Q: How does a binder grip a mostly greasy helix with charged residues around its edges? That is the problem at this site on a putative quinol monooxygenase from Sphingobium.

The target sequence is: MIARHYIIHARQGEEKSVKAGLVELVELARSTPGCRGIDLLHDLDNGCRFFFLETWESVEAHKSAVNPDASALLARLIPLFDGRPEAAYCGKVSTA

The starting 74-residue minibinder is: SEVEKAAKTALIVFEVLLEEAGMEAADAFVDYLLDFKADPGDWDEFKEYFSKNKGVDKKKLERIIEKVEKRLAQ

Here is the predicted structure of the unmutated complex.
Amino acid sequence: MIARHYIIHARQGEEKSVKAGLVELVELARSTPGCRGIDLLHDLDNGCRFFFLETWESVEAHKSAVNPDASALLARLIPLFDGRPEAAYCGKVSTA
Amino acid sequence: SEVEKAAKTALIVFEVLLEEAGMEAADAFVDYLLDFKADPGDWDEFKEYFSKNKGVDKKKLERIIEKVEKRLAQ
Repeated sequence: MIARHYIIHARQGEEKSVKAGLVELVELARSTPGCRGIDLLHDLDNGCRFFFLETWESVEAHKSAVNPDASALLARLIPLFDGRPEAAYCGKVSTA
Repeated sequence: SEVEKAAKTALIVFEVLLEEAGMEAADAFVDYLLDFKADPGDWDEFKEYFSKNKGVDKKKLERIIEKVEKRLAQ
């Protein structure tokens, strides 16, 4: 089990549209083979910033994942983003 | 709005790439948008990227662009 973390910034004025699109993306992407869950978080101090937190069976499962509907939605959303999302593959270190 | 037009264009380019060049090319378009902060309607940038970096034939790219423009006009 690994995490794939994204930090996404919406262009100023597009926060609501990005939020709605990311909610839709969660629903489309959560069924992708190898995906174990997705949490979408909205930064309470920066209204343009979102955290898209995915859990996958492995790095290889994420890298080989194919979901045309999710990719199409993402293509439509990227013009609303302010820059490239930050991303990382993460291993769990501690659970409280 | 101009953002809505860019979003619509990006979606149509993805769909046409998927039809004409397959899923790998369509996913490469997502990376192209992310990596270059590219305007989805900048055809000179689009053709240069896909011909040089993804090996897609230039005549095929021109046909893809024509299809995208037809769908945008509908």

A: All structures and binding effects here are computational predictions, with no experimental measurements behind them. The binder lays its first two helices against the target, mainly along the stretch from Pro68 to Leu80. Binder Asp27 hydrogen-bonds to target Ser71, and binder Asp35 forms a salt bridge with target Arg84. Every mutation is in the binder, and each mutant is compared with the baseline, the best design so far.

Q: Phe14, in the first helix, rests on target Ser71, Ala72 and Ala75. What does Phe14 to Ile do?

A: It ranks far worse, and the binder has no reliable placement. A shorter, branched side chain probably cannot cover these small residues as the ring does.

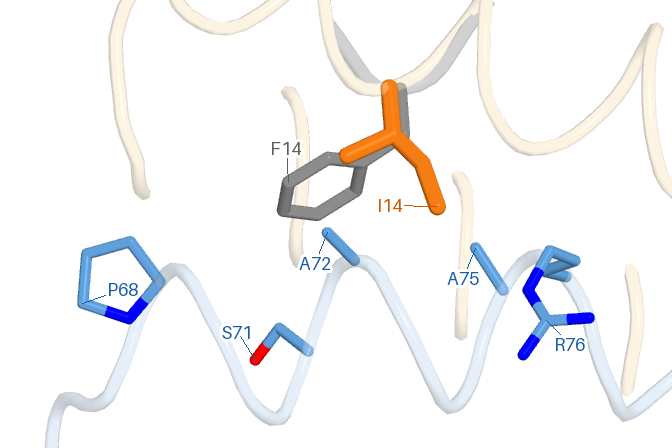
Phe14 to Ile is overlaid on the baseline pose, with the old side chain gray, the new one orange, and target residues including Ser71, Ala72 and Ala75 blue. Here and below, any dashes link polar atoms that lie close in one sampled model; the discussion ignores those that don't recur across predictions.

Q: And Phe14 to Arg, against the same patch?

A: That is expected to hurt badly, and no dependable pose emerges. Arginine has reach, but its charge likely suits this largely nonpolar patch poorly.

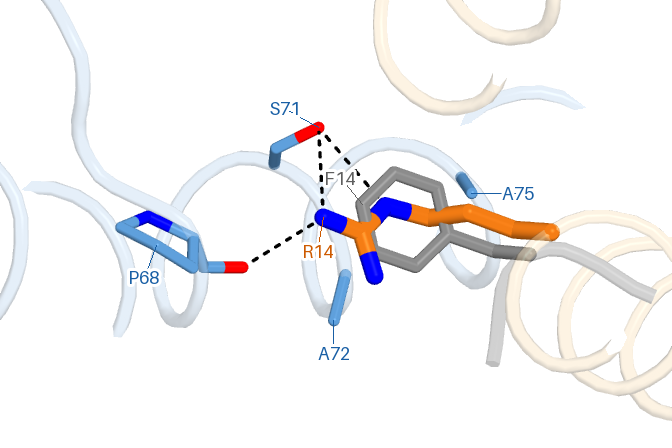
Phe14 to Arg is shown with target Pro68, Ser71, Ala72 and Ala75.

Q: In the second helix, Met23 touches target Val66 and Pro68, Val30 touches Leu74, and Leu34 touches Ile78 and Pro85. What about Met23 to Ile, Val30 to Tyr and Leu34 to Ile?

A: The mutant comes out far behind in the prediction, with its docking uncertain. Tyrosine may be too large for valine's space, but no mutation can be singled out.

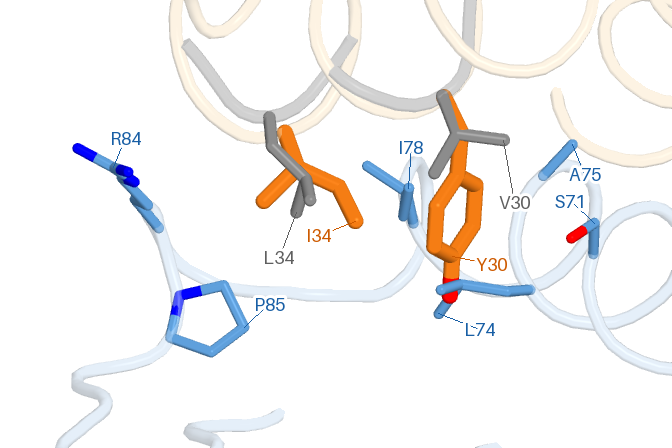
Val30 to Tyr and Leu34 to Ile are overlaid on the baseline pose near target Leu74, Ile78 and Pro85.

Q: Ala10 grazes target Ala75 and Pro79, Leu33 sits on Ala75 and Ile78, and Phe14 covers its usual patch. How do Ala10 to Gln, Phe14 to Tyr and Leu33 to Arg fare?

A: They are strongly disfavored by the calculation. There is no trustworthy pose to inspect, though all three bring polar groups toward target Ala75, where burying them could be costly.

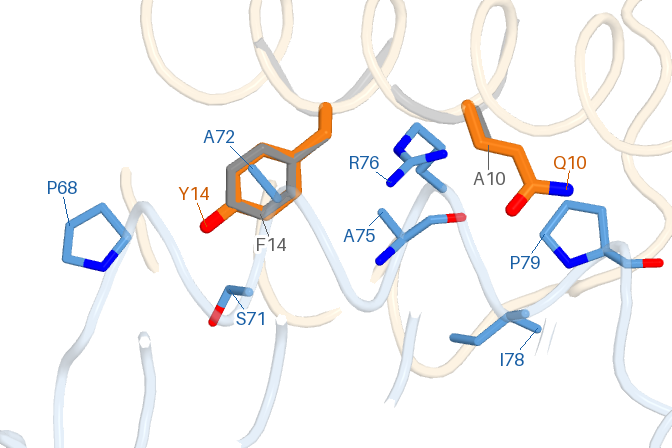
Phe14 to Tyr and Ala10 to Gln are overlaid on the baseline pose near target Ala72, Ala75 and Pro79.

Q: Lys37, in a loop, brushes target Asp82 and Gly83. What follows from Lys37 to Gln?

A: It is predicted to strengthen binding and joins the baseline. Gln37 settles against target Gly83, perhaps because a neutral amide is more comfortable than a positive charge near the target's arginines.

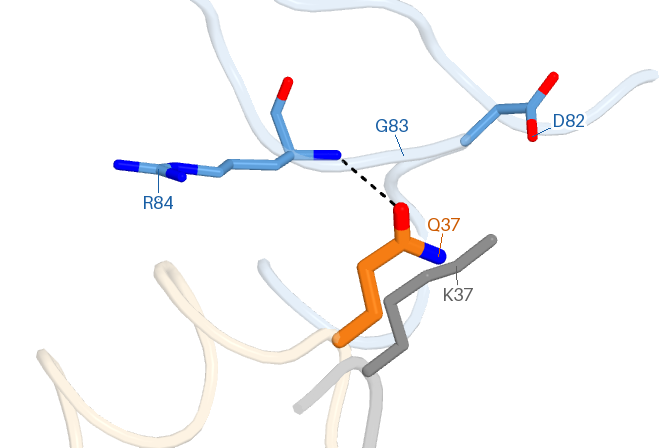
Lys37 to Gln is shown with target Asp82, Gly83 and Arg84.

Q: What about Ala10 to Ser, Leu34 to Met and Pro40 to His? Ala10 skims target Ala75 and Pro79, Leu34 meets Ile78 and Pro85, and loop residue Pro40 has no lasting contact.

A: This mutant ranks worse and is dropped. Ser10 keeps the light contacts, Met34 adds target Leu74, and His40 stays unengaged. The contacts do not explain the loss.

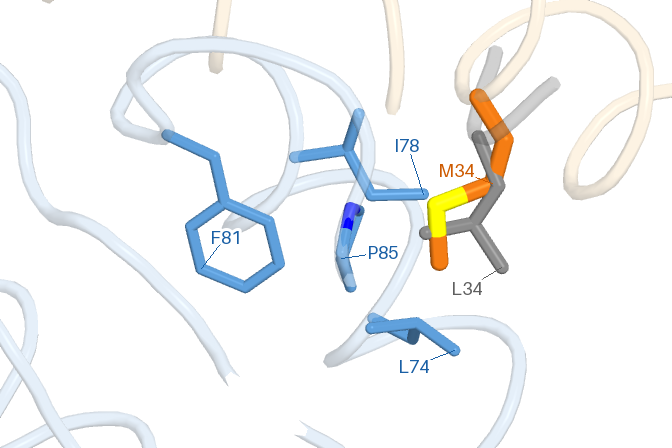
Leu34 to Met is shown with target Leu74, Ile78, Phe81 and Pro85.

Q: Ala6, in the first helix, lies against target Pro79. Suppose Ala6 to Val comes with Leu33 to Tyr, over target Ala75 and Ile78, and Pro40 to Arg, off the interface?

A: The combination is expected to hurt greatly, and the binder's position becomes uncertain. Extra bulk at positions 6 and 33 may hold the helices off the target.

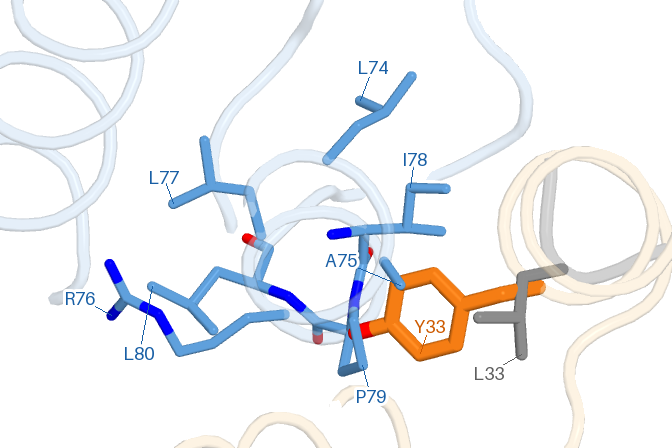
Leu33 to Tyr is overlaid on the baseline pose near target Ala75, Ile78 and Pro79.

Q: What does Ala10 to Phe do to that light contact with target Ala75 and Pro79?

A: It ranks far worse. The ring presses on both, but binder Phe14 loses Ala75, and binder Val3 trades target Glu14 for Pro79. The bulk seems to disturb the seating of the first helix.

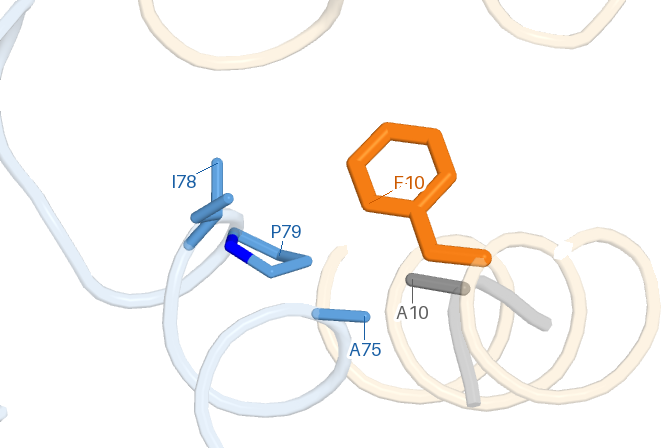
Ala10 to Phe is shown with target Ala75, Ile78 and Pro79.

Q: Leu11, in the first helix, contacts target Ala72 and Arg76, Asp27 bonds to Ser71, and Leu33 covers Ala75 and Ile78. What of Leu11 to Ile, Asp27 to Glu and Leu33 to Ile?

A: They come out far behind in the prediction, without a credible pose. Each keeps its chemical class, so shape is the likely problem: altered branching or a longer acid may fit poorly.

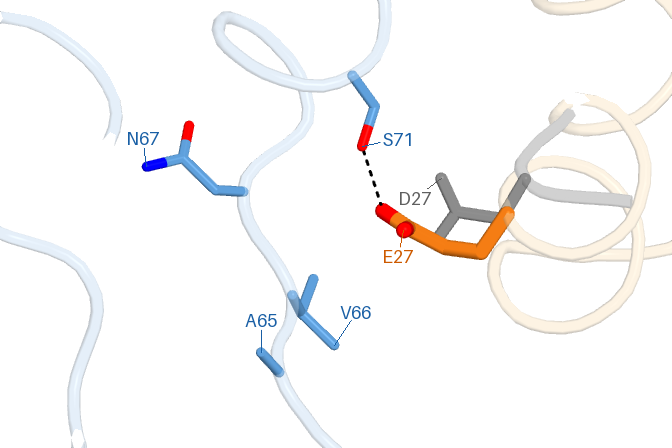
Asp27 to Glu is shown with target Ala65, Val66, Asn67 and Ser71.

Q: In the current baseline, Met23 touches target Pro68. How does Met23 to Ile fare alone?

A: It ranks about the same, so the baseline stands. Ile23 also reaches Pro68, suggesting that either hydrophobic side chain serves.

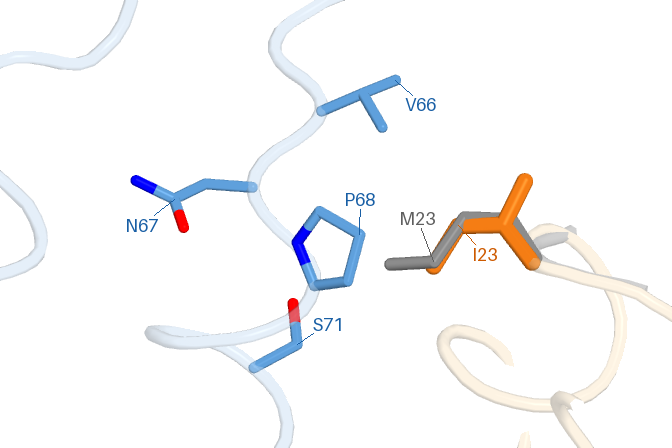
Met23 to Ile is shown with target Val66, Asn67, Pro68 and Ser71.

Q: What if Met23 to Ile comes with Leu34 to Phe, over target Ile78 and Pro85, and Phe36 to Leu, at a second-helix position without steady contact?

A: The calculation favors this mutant, and all three mutations enter the baseline. Phe34 keeps leucine's partners and adds target Tyr6, while binder Gln37 gains target Arg84. Ile23 stays on Pro68, and Leu36 remains unengaged. The ring's longer reach is a plausible cause, though it is not isolated.

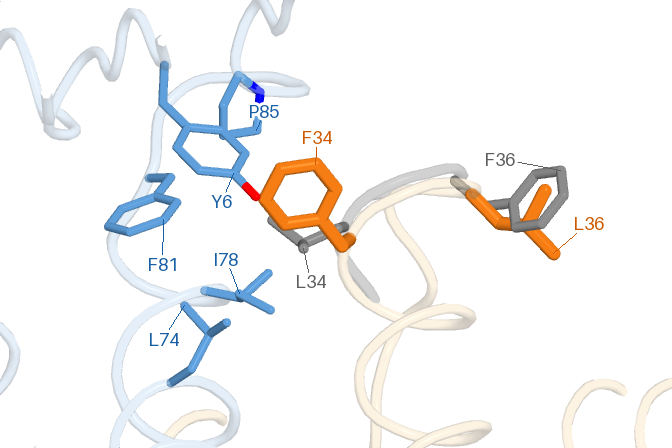
Leu34 to Phe and Phe36 to Leu are shown with target Tyr6, Ile78 and Pro85.

Q: Lys58, in the fourth helix, has no stable target partner. What does Lys58 to Arg change?

A: The prediction is essentially level, and the mutation is not kept. Arg58 preserves the charge and likewise finds no partner.

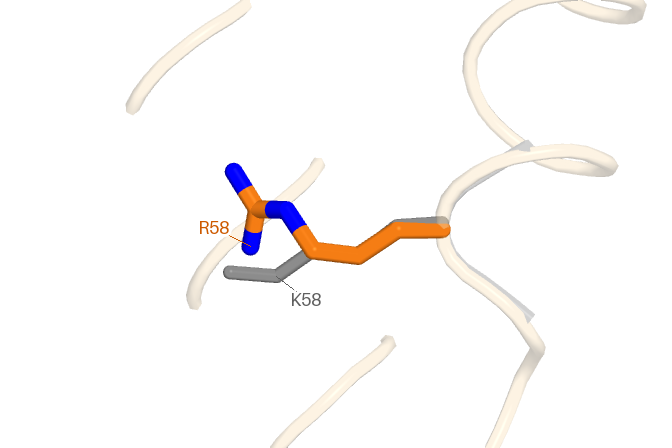
Lys58 to Arg is shown with no target residue close enough to draw.

Q: Leu18, in the first helix, grazes target Pro68, while Glu45 and Arg63, in the third and fourth, are off the interface. What about Leu18 to Glu, Glu45 to Ala and Arg63 to Glu?

A: They rank about even with the baseline, which stays. Glu18 still only grazes Pro68 and the others gain no contact, which may explain the tolerance for changed charges.

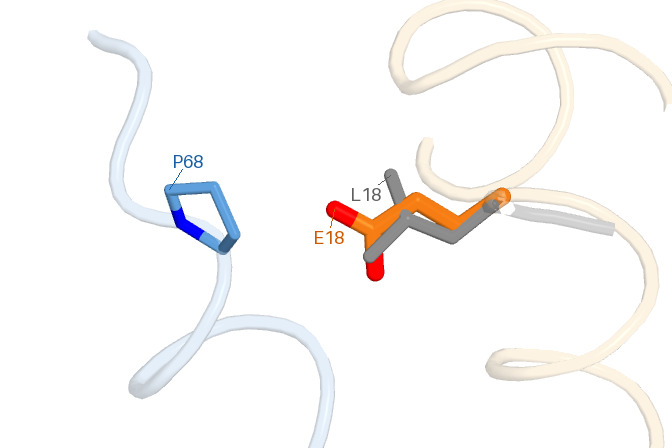
Leu18 to Glu is shown with target Pro68.

Q: Gln37 lies against target Gly83 and Arg84. What happens with Gln37 to Lys?

A: It is predicted to weaken binding, so glutamine stays. Lys37 keeps Gly83, loses Arg84 and sits near target Arg11. Repulsion between like charges would fit both this result and the earlier gain from removing lysine.

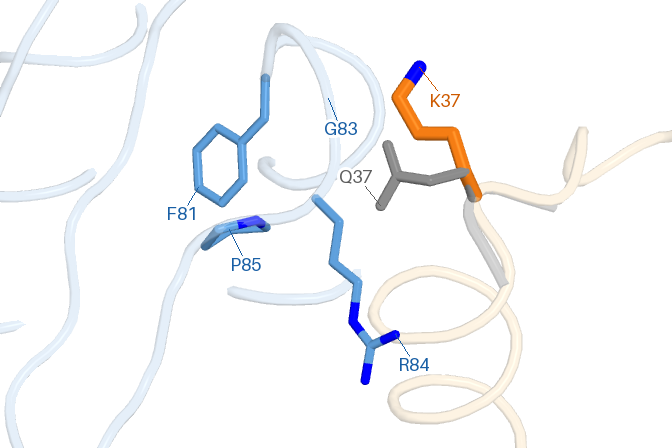
Gln37 to Lys is shown with target Phe81, Gly83, Arg84 and Pro85.

Q: And Ala25 to Leu, at a second-helix position with no persistent target contact?

A: It is expected to make little difference and is left out. Leu25 does not engage the target either, so its added surface presumably goes unused.

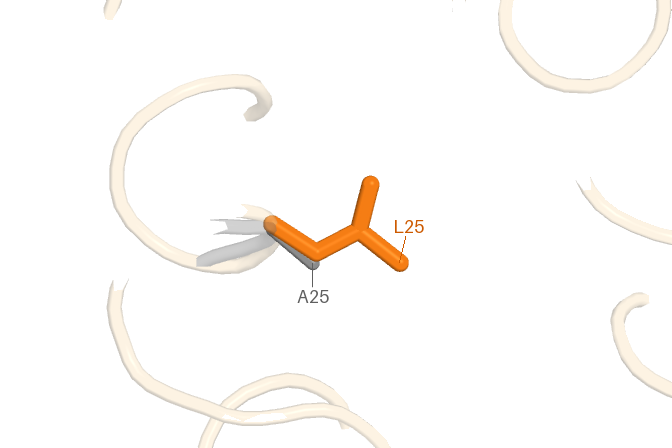
Ala25 to Leu is shown with no target residue near enough to draw.

Q: Ala6 meets target Pro79, Leu11 meets Ala72 and Arg76, and Phe34 meets Tyr6, Ile78 and Pro85. How do Ala6 to Leu, Leu11 to Arg and Phe34 to Tyr fare?

A: The calculation heavily disfavors them. Leu6 only skims Pro79, Arg11 loses Ala72 and puts its charge beside target Arg76, and Tyr34 exchanges Tyr6 for Arg84. Binder Ile23 gains target Val66. Repulsion and poorer packing may both contribute.

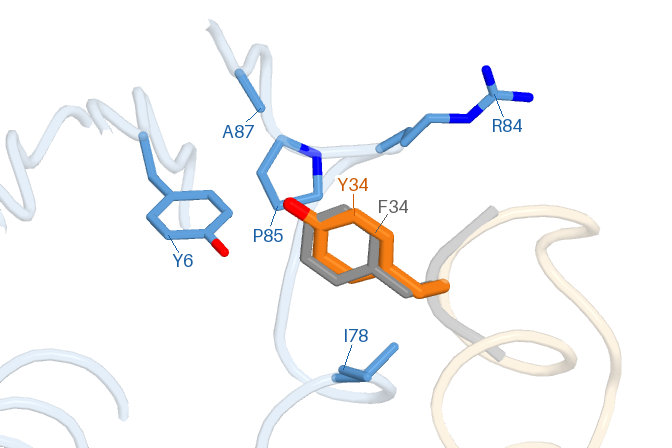
Phe34 to Tyr is shown with target Tyr6, Ile78, Arg84 and Pro85.

Q: Ile65, in the fourth helix, makes no steady target contact. What about Ile65 to Val?

A: It ranks roughly level and is not adopted. Val65 is also away from the target, where losing a carbon apparently matters little.

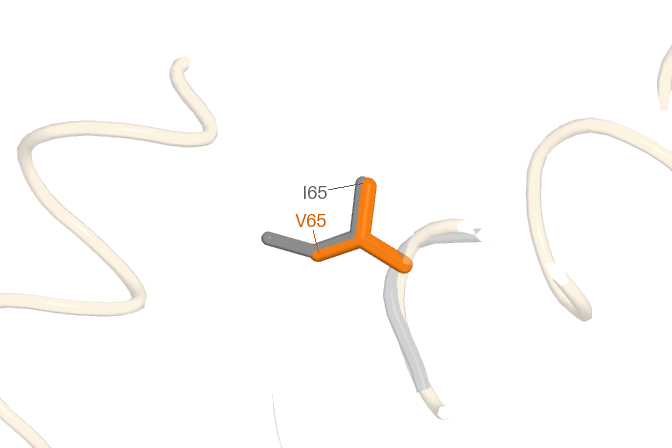
Ile65 to Val is shown with no target residue within drawing range.

Q: Which design is best overall?

A: The one carrying Met23 to Ile, Leu34 to Phe, Phe36 to Leu and Lys37 to Gln. It ranks better than the start, and its interface is confidently predicted.

Its sequence is: SEVEKAAKTALIVFEVLLEEAGIEAADAFVDYLFDLQADPGDWDEFKEYFSKNKGVDKKKLERIIEKVEKRLAQ

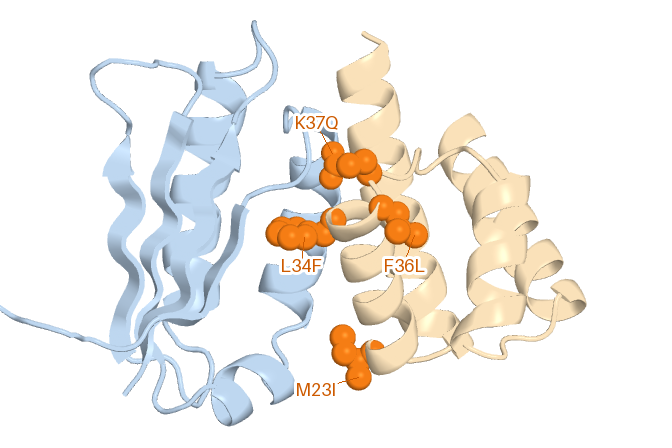
The final complex shows the target in pale blue, the binder in pale orange, and side chains that differ from the start as orange spheres.

Q: What does this target want from a binder?

A: The predictions favor a closely fitted hydrophobic face. On the binder's first helix, that means small residues at 6 and 10 beside target Pro79, leucine at 11 against Ala72 and Arg76, and phenylalanine at 14 over Ser71, Ala72 and Ala75. Binder Val3 and Ala7 add packing but are never varied.

On the second helix, they favor methionine or isoleucine at 23, and a design with aliphatic Val30 and Leu33 and with Phe34 reaching target Tyr6. Binder Asp27 and Asp35 supply the polar links to target Ser71 and Arg84, and neutral glutamine suits position 37.

They disfavor isoleucine or arginine at 14, phenylalanine at 10 and lysine at 37. Extra bulk at 6, 30 or 33 and positive charge at 11 or 33 also look risky, though that evidence comes only from combined mutations.